Substitutions in a minibinder against the RelE toxin

The binder covers a surface of strands, loops and helix on RelE, an addiction module toxin from Rhizobiaceae. Every structure and outcome here is a computational prediction, and none comes from an assay.

Target sequence: MHLRYLPTAEPGLRWMRDYYKRHPQLDIVAASAALATAERTIVNHPESAPRFEDFERVREYHIRGTHFALLYVATADQILIIDVRDTCGQRSVDRLRKFLADQATLFSEK

Starting binder, 84 residues: MLEALRFYADMIKSGNFEEYKEKIKDDEQAMVALDALKILKKRYEGNEEKYKEFGYKILKFIGKEKFPDVTDEEIEKVFKEIMQ

This is the structural model for those sequences.
């Protein structure tokens, strides 16, 4: 099965990358690895993620350790990433600090 | 080919996705394009320039999927003609 990013996902992907540039205290290497893992999981298990809102075919896969999610559709022979969604909507300094603390705890759990 | 491209460009321009959904519901690739446009419209509500920019990219996606030999020039011409 083949995975592709549609052009509609470009702004969200750029926003995600720019987010980590603006917040260098966050681990962009870990986020990149989590994205790669999400892509592999979707390819191997395309129906494991829940449906997004009231869409019949669009599914939402949360990228572990981030506040970003992949919106995708599985066709007969392809996975099409149609969006990279920022799930927070709005940010505050306190919310960002809490998010960072939770990431550090998650990485220490194993 | 050009007639089909005009259909998709009209869908992008109008934003009346429910009307077009019934006409394309059995076309897997067209439905992906429709879903993507619905999300794009929400994201860029109030920003017609950005919607139009990515709408062109969606027209290119569906055009190349349906008509592998279509040229970028043909797609651009149709898009400009419809979107003005």
């Amino acid at each position: 099965m083949h995975l592709r990013y549609l052009p509609t996902a470009e702004p969200g992907l750029r926003w995600m990358r720019d987010y980590y540039k603006r917040h260098p205290q966050l681990d962009i290497v870990a986020a990149s690895a989590a994205l790669a893992t999400a892509e592999r999981t979707i390819v191997n298990h395309p129906e494991s993620a829940p449906r997004f809102e009231d869409f019949e075919r669009v599914r939402e896969y949360h990228i572990r350790g981030t506040h970003f999610a992949l919106l995708y559709v599985a066709t007969a022979d392809q996975i099409l990433i149609i969006d990279v969604r920022d799930t927070c909507g709005q940010r505050s300094v306190d919310r960002l600090r809490k998010f960072l603390a939770d990431q550090a705890t998650l990485f220490s759990e194993k | 080919m050009l007639e089909a491209l005009r259909f998709y460009a009209d869908m992008i321009k109008s934003g009346n996705f429910e009307e077009y959904k019934e006409k394309i519901k059995d076309d897997e690739q067209a439905m992906v394009a429709l879903d993507a446009l619905k999300i794009l419209k929400k994201r860029y509500e109030g920003n017609e320039e950005k919607y139009k920019e990515f709408g062109y990219k969606i027209l290119k996606f569906i055009g190349k999927e349906k008509f592998p030999d279509v040229t970028d020039e043909e797609i651009e011409k149709v898009f400009k003609e419809i979107m003005q």

At the start, the binder's helix 3 lies across target Phe55, Val73, Leu80 and Ile82, with salt bridges to Glu53, Arg57 and Asp83. Helix 4 follows the target from Arg4 to Pro11. Each mutant is compared with the parent sequence, meaning the best design up to that point.

1. K50L is predicted to bind more tightly. Lys50, in binder helix 4, has no steady target contact, whereas leucine packs against target Arg97 and Leu100, probably a more comfortable match than lysine beside a positive charge. The pose also shifts, bringing binder Tyr44 onto target Leu96 and binder Glu53 onto target Phe107, so the benefit may be spread out. K50L enters the parent sequence.

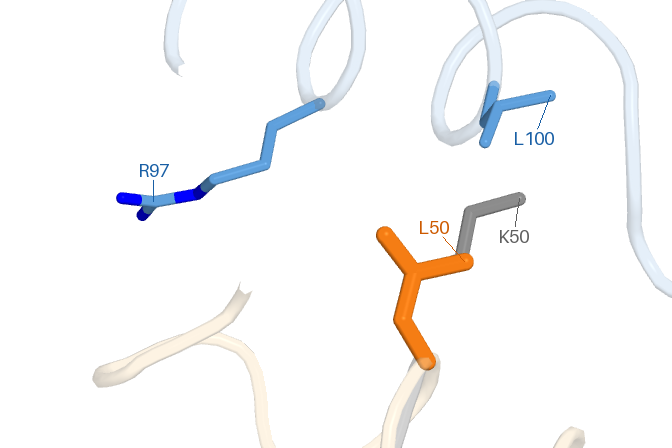
K50L near target Arg97 and Leu100, with the old binder laid onto the new pose, the old side chain gray, the new one orange and target residues blue. Here and below, any dashes link polar atoms that lie close in one sampled model; the description keeps to bonds found in a majority of the models.

2. Y56W leaves predicted binding about the same. Tyr56, in helix 4, rests on target Phe107, but tryptophan makes no steady contact. Binder Glu53 also leaves Phe107, while binder Asp35 loses target Phe55 and gains a salt bridge to Arg57. Either the changes offset each other or Phe107 contributes little. Tyr56 stays.

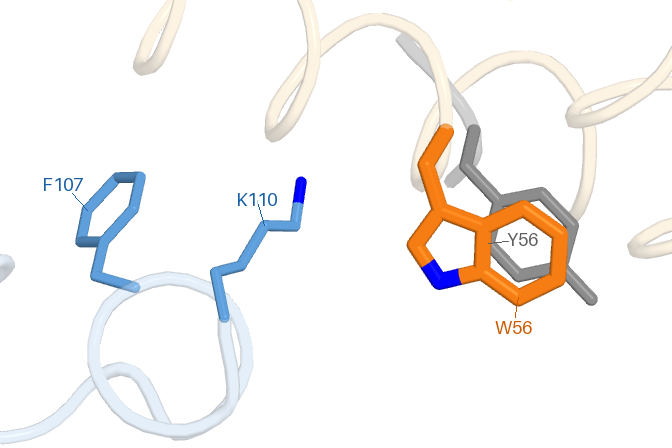
Y56W with target Phe107 and Lys110.

3. A36W+Y44E is a far poorer predicted binder. In the parent sequence, Ala36 of helix 3 sits against target Ile82, and loop residue Tyr44 lies on target Leu96 and Arg97. The mutant cannot be placed reliably, so its contacts are unknown. Tryptophan could crowd the interface and glutamate could forfeit aromatic packing, but the effects cannot be separated. Neither is kept.

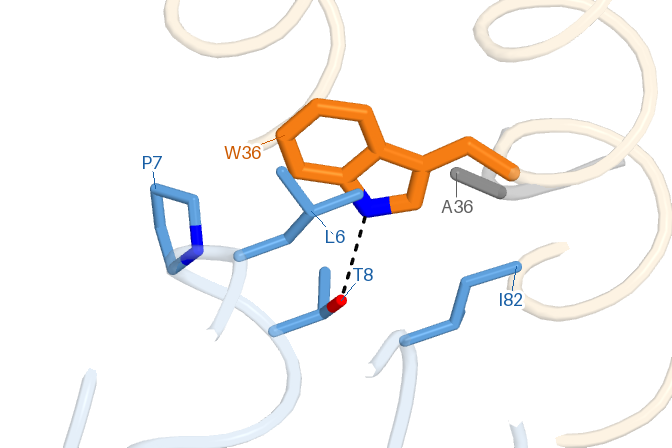
A36W with target Leu6, Pro7, Thr8 and Ile82.

4. A36L+L50F is predicted to bind much more weakly. It enlarges both the binder residue facing target Ile82 and the one facing Arg97 and Leu100, and again no trustworthy pose emerges. Excess bulk at either site could be responsible. Both substitutions are dropped.

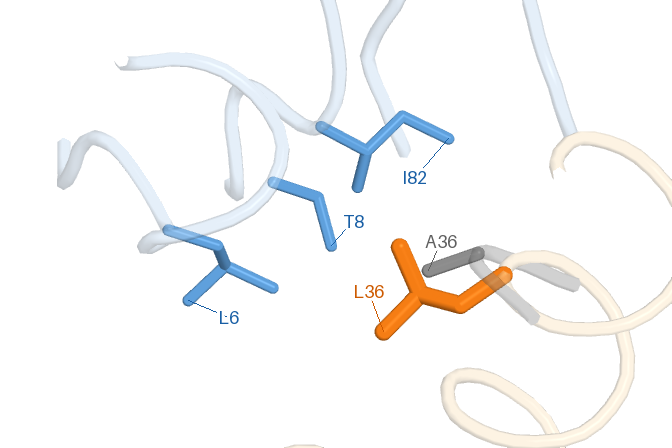
A36L with target Leu6, Thr8 and Ile82.

5. L50T+F79T is a poorer predicted binder. Leu50 gives up target Arg97 and Leu100, and Phe79, in helix 5, gives up target Phe107, with neither threonine finding a steady partner. Binder Tyr44 also loses target Leu96, and binder Glu53 loses Phe107. The short, polar side chains probably cannot sustain this packing, though their shares of the loss are unknown. The parent sequence stands.

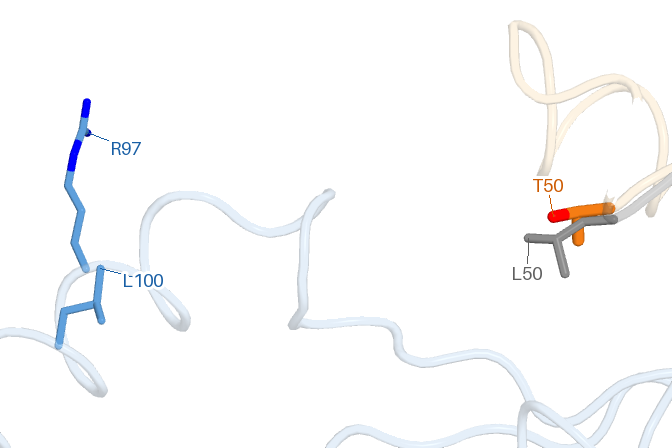
L50T with target Arg97 and Leu100.

6. Y44W makes no real difference to predicted binding. Tryptophan in this binder loop keeps tyrosine's contacts with target Leu96 and Arg97 and extends to Leu100, while binder Asp35 comes off target Phe55. There seems to be room for a larger ring but no net reward, so Tyr44 remains.

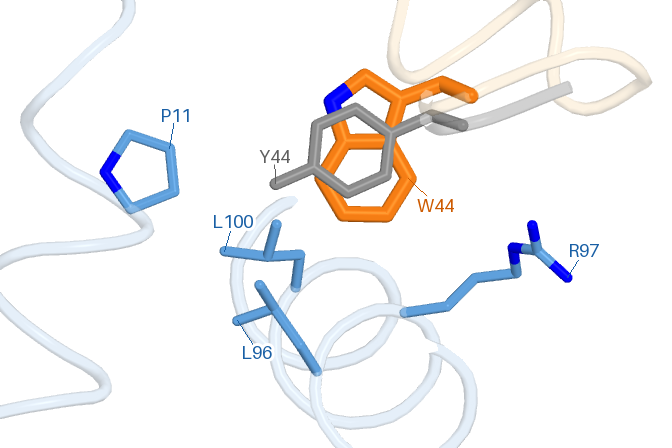
Y44W with target Pro11, Leu96, Arg97 and Leu100.

7. M31L+Q84N is a better predicted binder. Met31, in helix 3, only grazes target Arg57 in the parent sequence, while leucine settles against it, and binder Phe54 gains target Thr8. Position 84, at the binder's end, has no steady target contact with either side chain. Leucine packing on the arginine's nonpolar stem is a plausible cause, but no mutant isolates it. Both substitutions are carried forward.

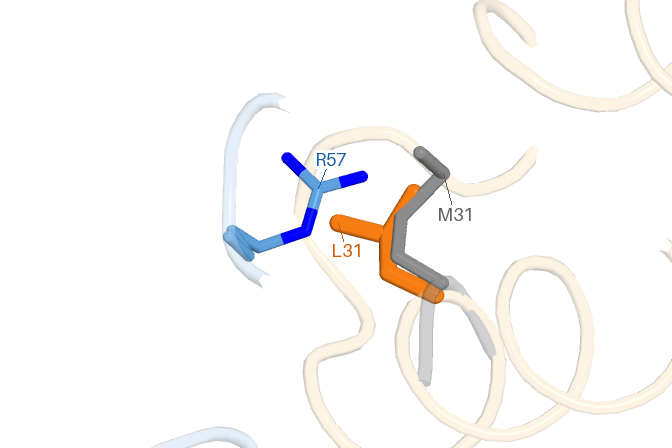
M31L with target Arg57.

8. With F79N, predicted binding is essentially unchanged. By now Phe79 has no steady hold on the target, and asparagine has none either, which may explain why the ring is dispensable. A salt bridge appears between binder Lys57 and target Glu10 without an evident net benefit. Phe79 is retained.

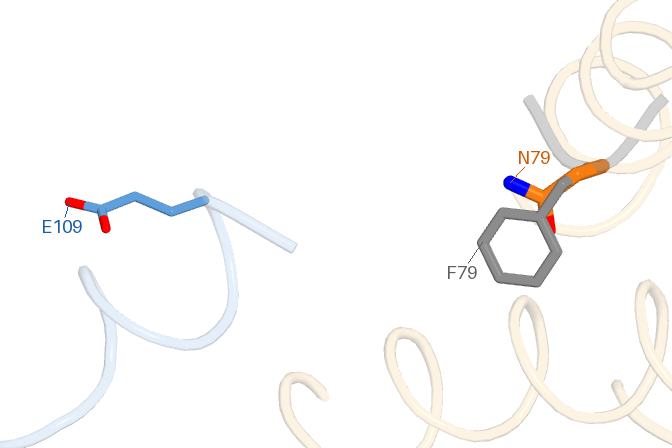
F79N with target Glu109.

9. E45D is predicted to bind about as well as the parent sequence. It shortens a binder loop residue while preserving its charge, and neither version engages the target steadily. Binder Lys57 again pairs with target Glu10. The substitution is not kept.

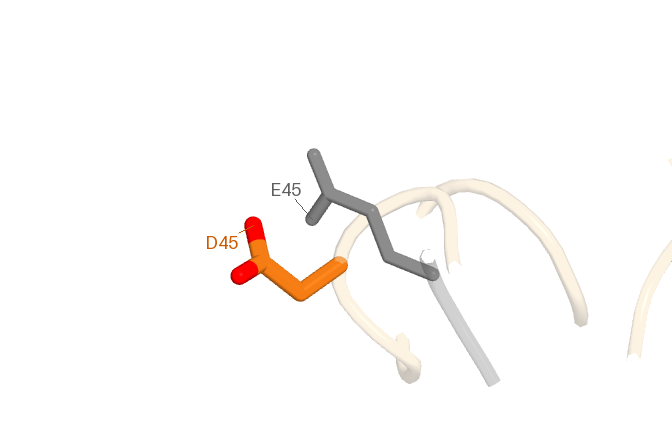
E45D, with no target residue close enough to draw.

10. K57Q is also neutral in the prediction. Glutamine, in helix 4, keeps lysine's packing on target Pro7 and adds Phe107, which binder Phe54 now reaches too. A long, uncharged polar side chain apparently serves here, and more contact with Phe107 brings no clear return. Lys57 stays.

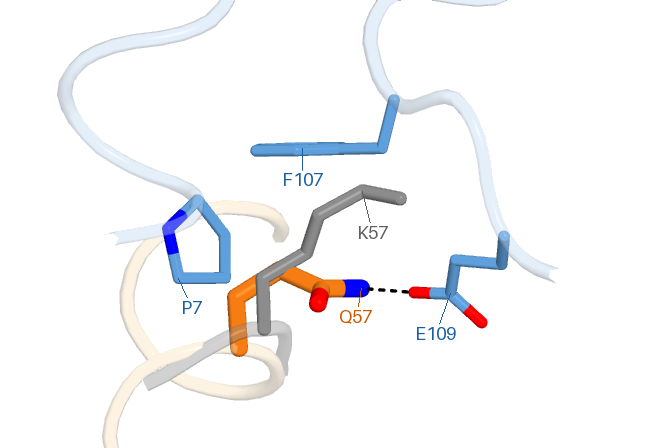
K57Q with target Pro7, Phe107 and Glu109.

11. Y56I produces little change in predicted binding. In this parent sequence Tyr56 has no steady target contact, and neither does its replacement. Binder Glu53 loses target Phe107 at no apparent cost, again suggesting that this contact is peripheral. Y56I is set aside.

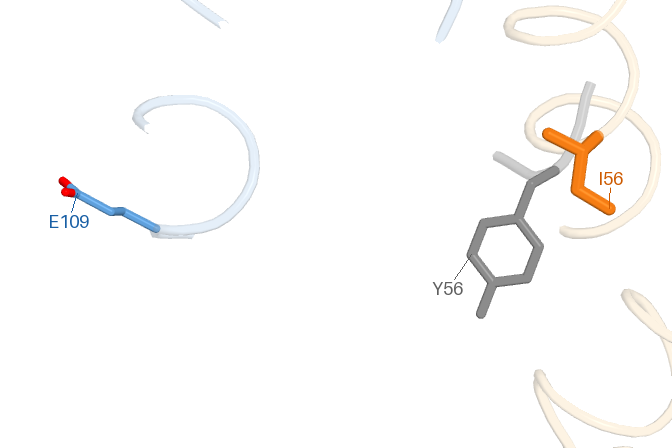
Y56I with target Glu109.

12. E28V+K42E is predicted to bind more weakly. At one end of helix 3, valine still touches target Thr75 but cannot make Glu28's hydrogen bond to the backbone of target Ala76. At the other, Lys42's salt bridge to target Glu53 becomes a close approach of negative charges. Either could account for the loss, and neither substitution is kept.

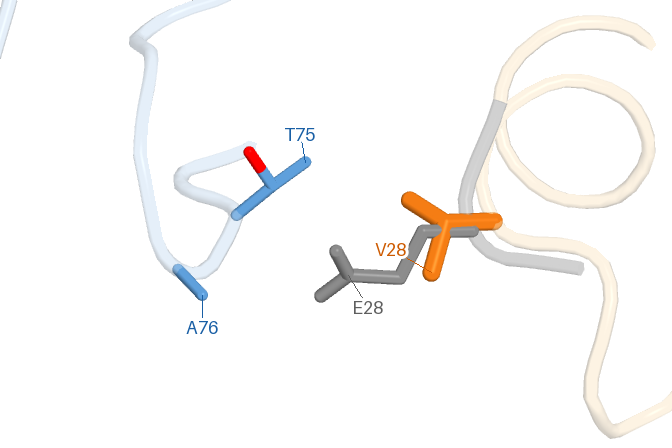
E28V with target Thr75 and Ala76.

13. A36M is a much poorer predicted binder. Ala36 fits against target Thr8 and Ile82, and methionine touches both plus Leu6. However, binder Val32 loses target Val73, and binder Glu53 loses target Phe107. The likely reading is that a larger side chain disturbs the seating of helix 3 despite its added contact. This single substitution fits the results for the tryptophan and leucine double mutants, and Ala36 stays.

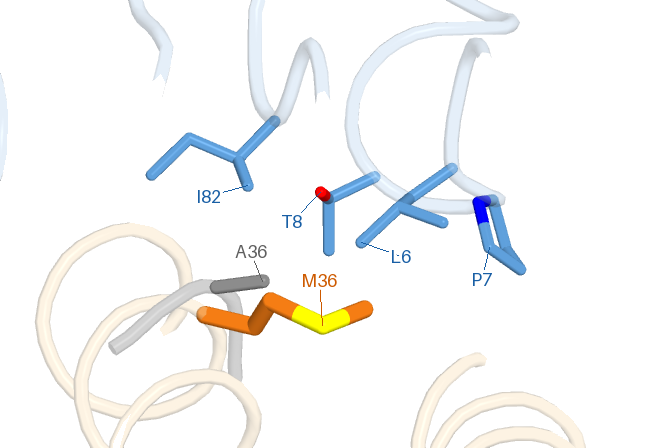
A36M with target Leu6, Pro7, Thr8 and Ile82.

14. Q29L is predicted to bind more tightly. Gln29, in helix 3, brushes target Gln78, while leucine brushes Leu80 instead. Elsewhere, binder Lys57 pairs with target Glu10 and binder Phe61 gains target Pro7. Leucine may suit its nonpolar neighbor or steady the helix, but the contact is faint and the same salt bridge appears in neutral mutants, so the cause is uncertain. Q29L joins the parent sequence.

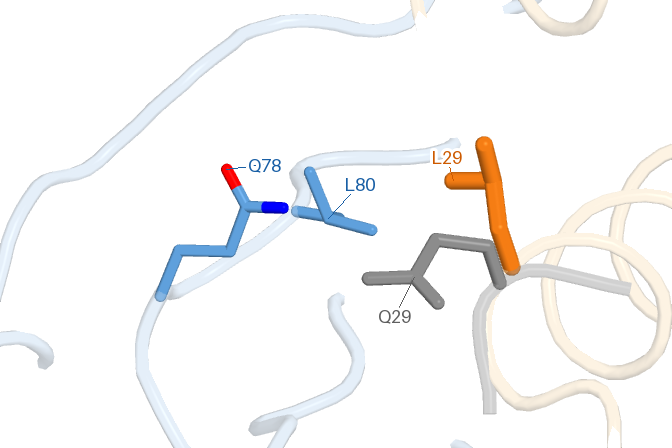
Q29L with target Gln78 and Leu80.

15. I82V leaves predicted binding roughly where it is. The binder's Ile82, in helix 5, has no steady target contact, and neither does the smaller valine. Binder Arg43 comes close to the like charge of target Arg85 without an evident penalty. Isoleucine is retained.

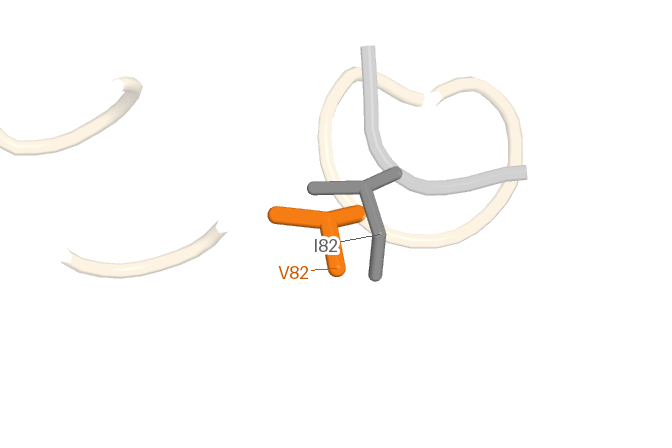
I82V, with no target residue close enough to draw.

16. E28D+E65A is predicted to bind far more weakly. Aspartate keeps target Thr75 but loses the hydrogen bond to Ala76's backbone, probably because it is too short. In helix 4, alanine removes Glu65's salt bridge to target Arg4. Binder Ile39 gains target Ile82, while binder Asp35 loses target Phe55. Polar anchors on both helices disappear together, so neither can take the blame alone. Both glutamates stay.

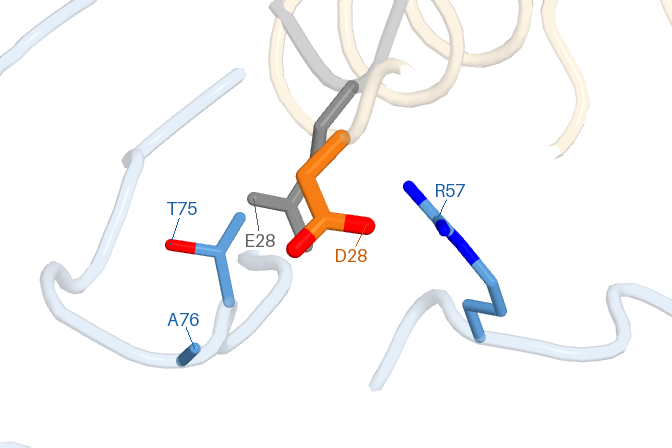
E28D with target Arg57, Thr75 and Ala76.

17. K57I is a poorer predicted binder. Isoleucine keeps the packing on target Pro7 but gives up the salt bridge to Glu10. Neither removing the like charge near target Arg14 nor a gained contact between binder Leu50 and target Arg97 makes up for the change. Since glutamine is tolerated in an earlier parent sequence, the position may need a flexible polar side chain more than a charge. Lys57 remains.

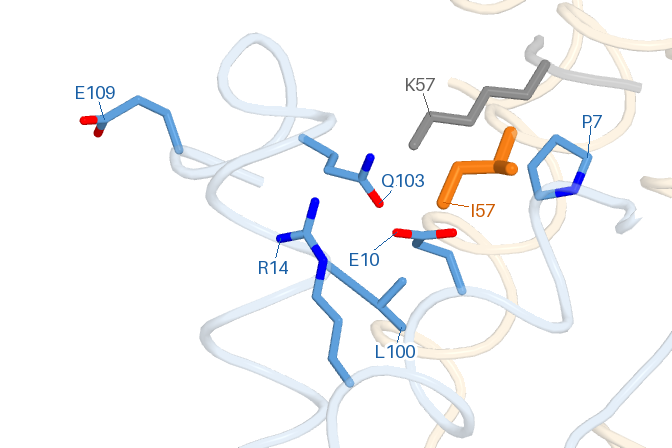
K57I with target Pro7, Glu10, Arg14, Leu100, Gln103 and Glu109.

18. L34A is a better predicted binder. Neither leucine nor alanine at this helix 3 position contacts the target steadily, and the only other change is that binder Phe61 loses target Pro7. The contacts do not explain the gain, which might arise within the binder's own fold. L34A is carried forward.

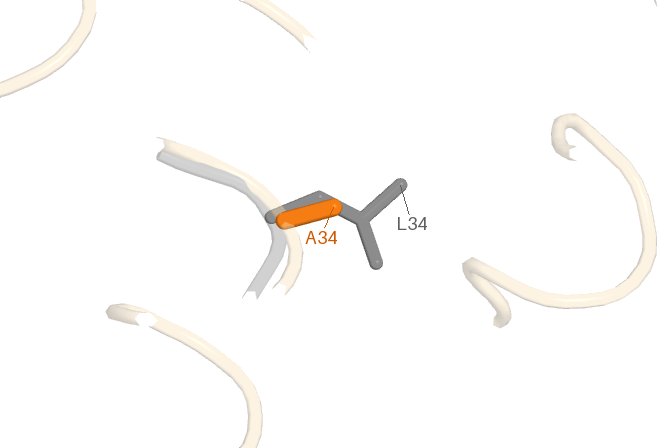
L34A, with no target residue close enough to draw.

The best design overall is Q29L+M31L+L34A+K50L+Q84N. It is predicted to bind much more tightly than the starting design, and its interface is modelled with confidence.

Final binder: MLEALRFYADMIKSGNFEEYKEKIKDDELALVAADALKILKKRYEGNEELYKEFGYKILKFIGKEKFPDVTDEEIEKVFKEIMN

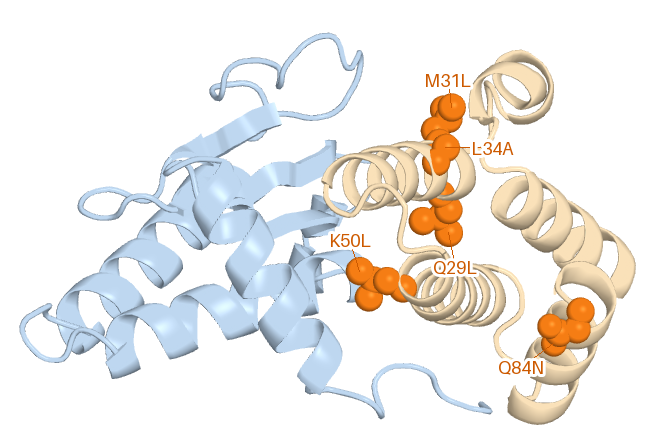
The final complex, with the target pale blue, the binder pale orange and side chains that differ from the start shown as orange spheres.

Against this target, the predictions favor a closely seated helix 3 with nonpolar side chains of the proper size: Val32 on target Val73 and Leu80, Ile39 on Phe52, Phe55, Val58 and Leu71, Leu31 on Arg57, and the small Ala36 against Thr8 and Ile82. On helix 4, binder Phe54, Ile58 and Phe61 cover the target's Arg4 to Pro11 stretch, while an aromatic residue at binder position 44 covers Leu96 and Leu100. Leucines at 29 and 50 and alanine at 34 are also favored, although none makes a firm target contact in the final model.

Around that packing, the models retain binder Glu28 reaching the backbone of target Ala76, and salt bridges from binder Asp35, Lys42, Arg43, Lys57 and Glu65 to target Arg57, Glu53, Asp83, Glu10 and Arg4, respectively. Support for positions 28, 42 and 65 comes from double mutants, and Asp35 and Arg43 are never substituted. The predictions argue most clearly against bulk at position 36, and also against isoleucine at 57 and combined substitutions that strip away polar anchors or put an acid beside target Glu53.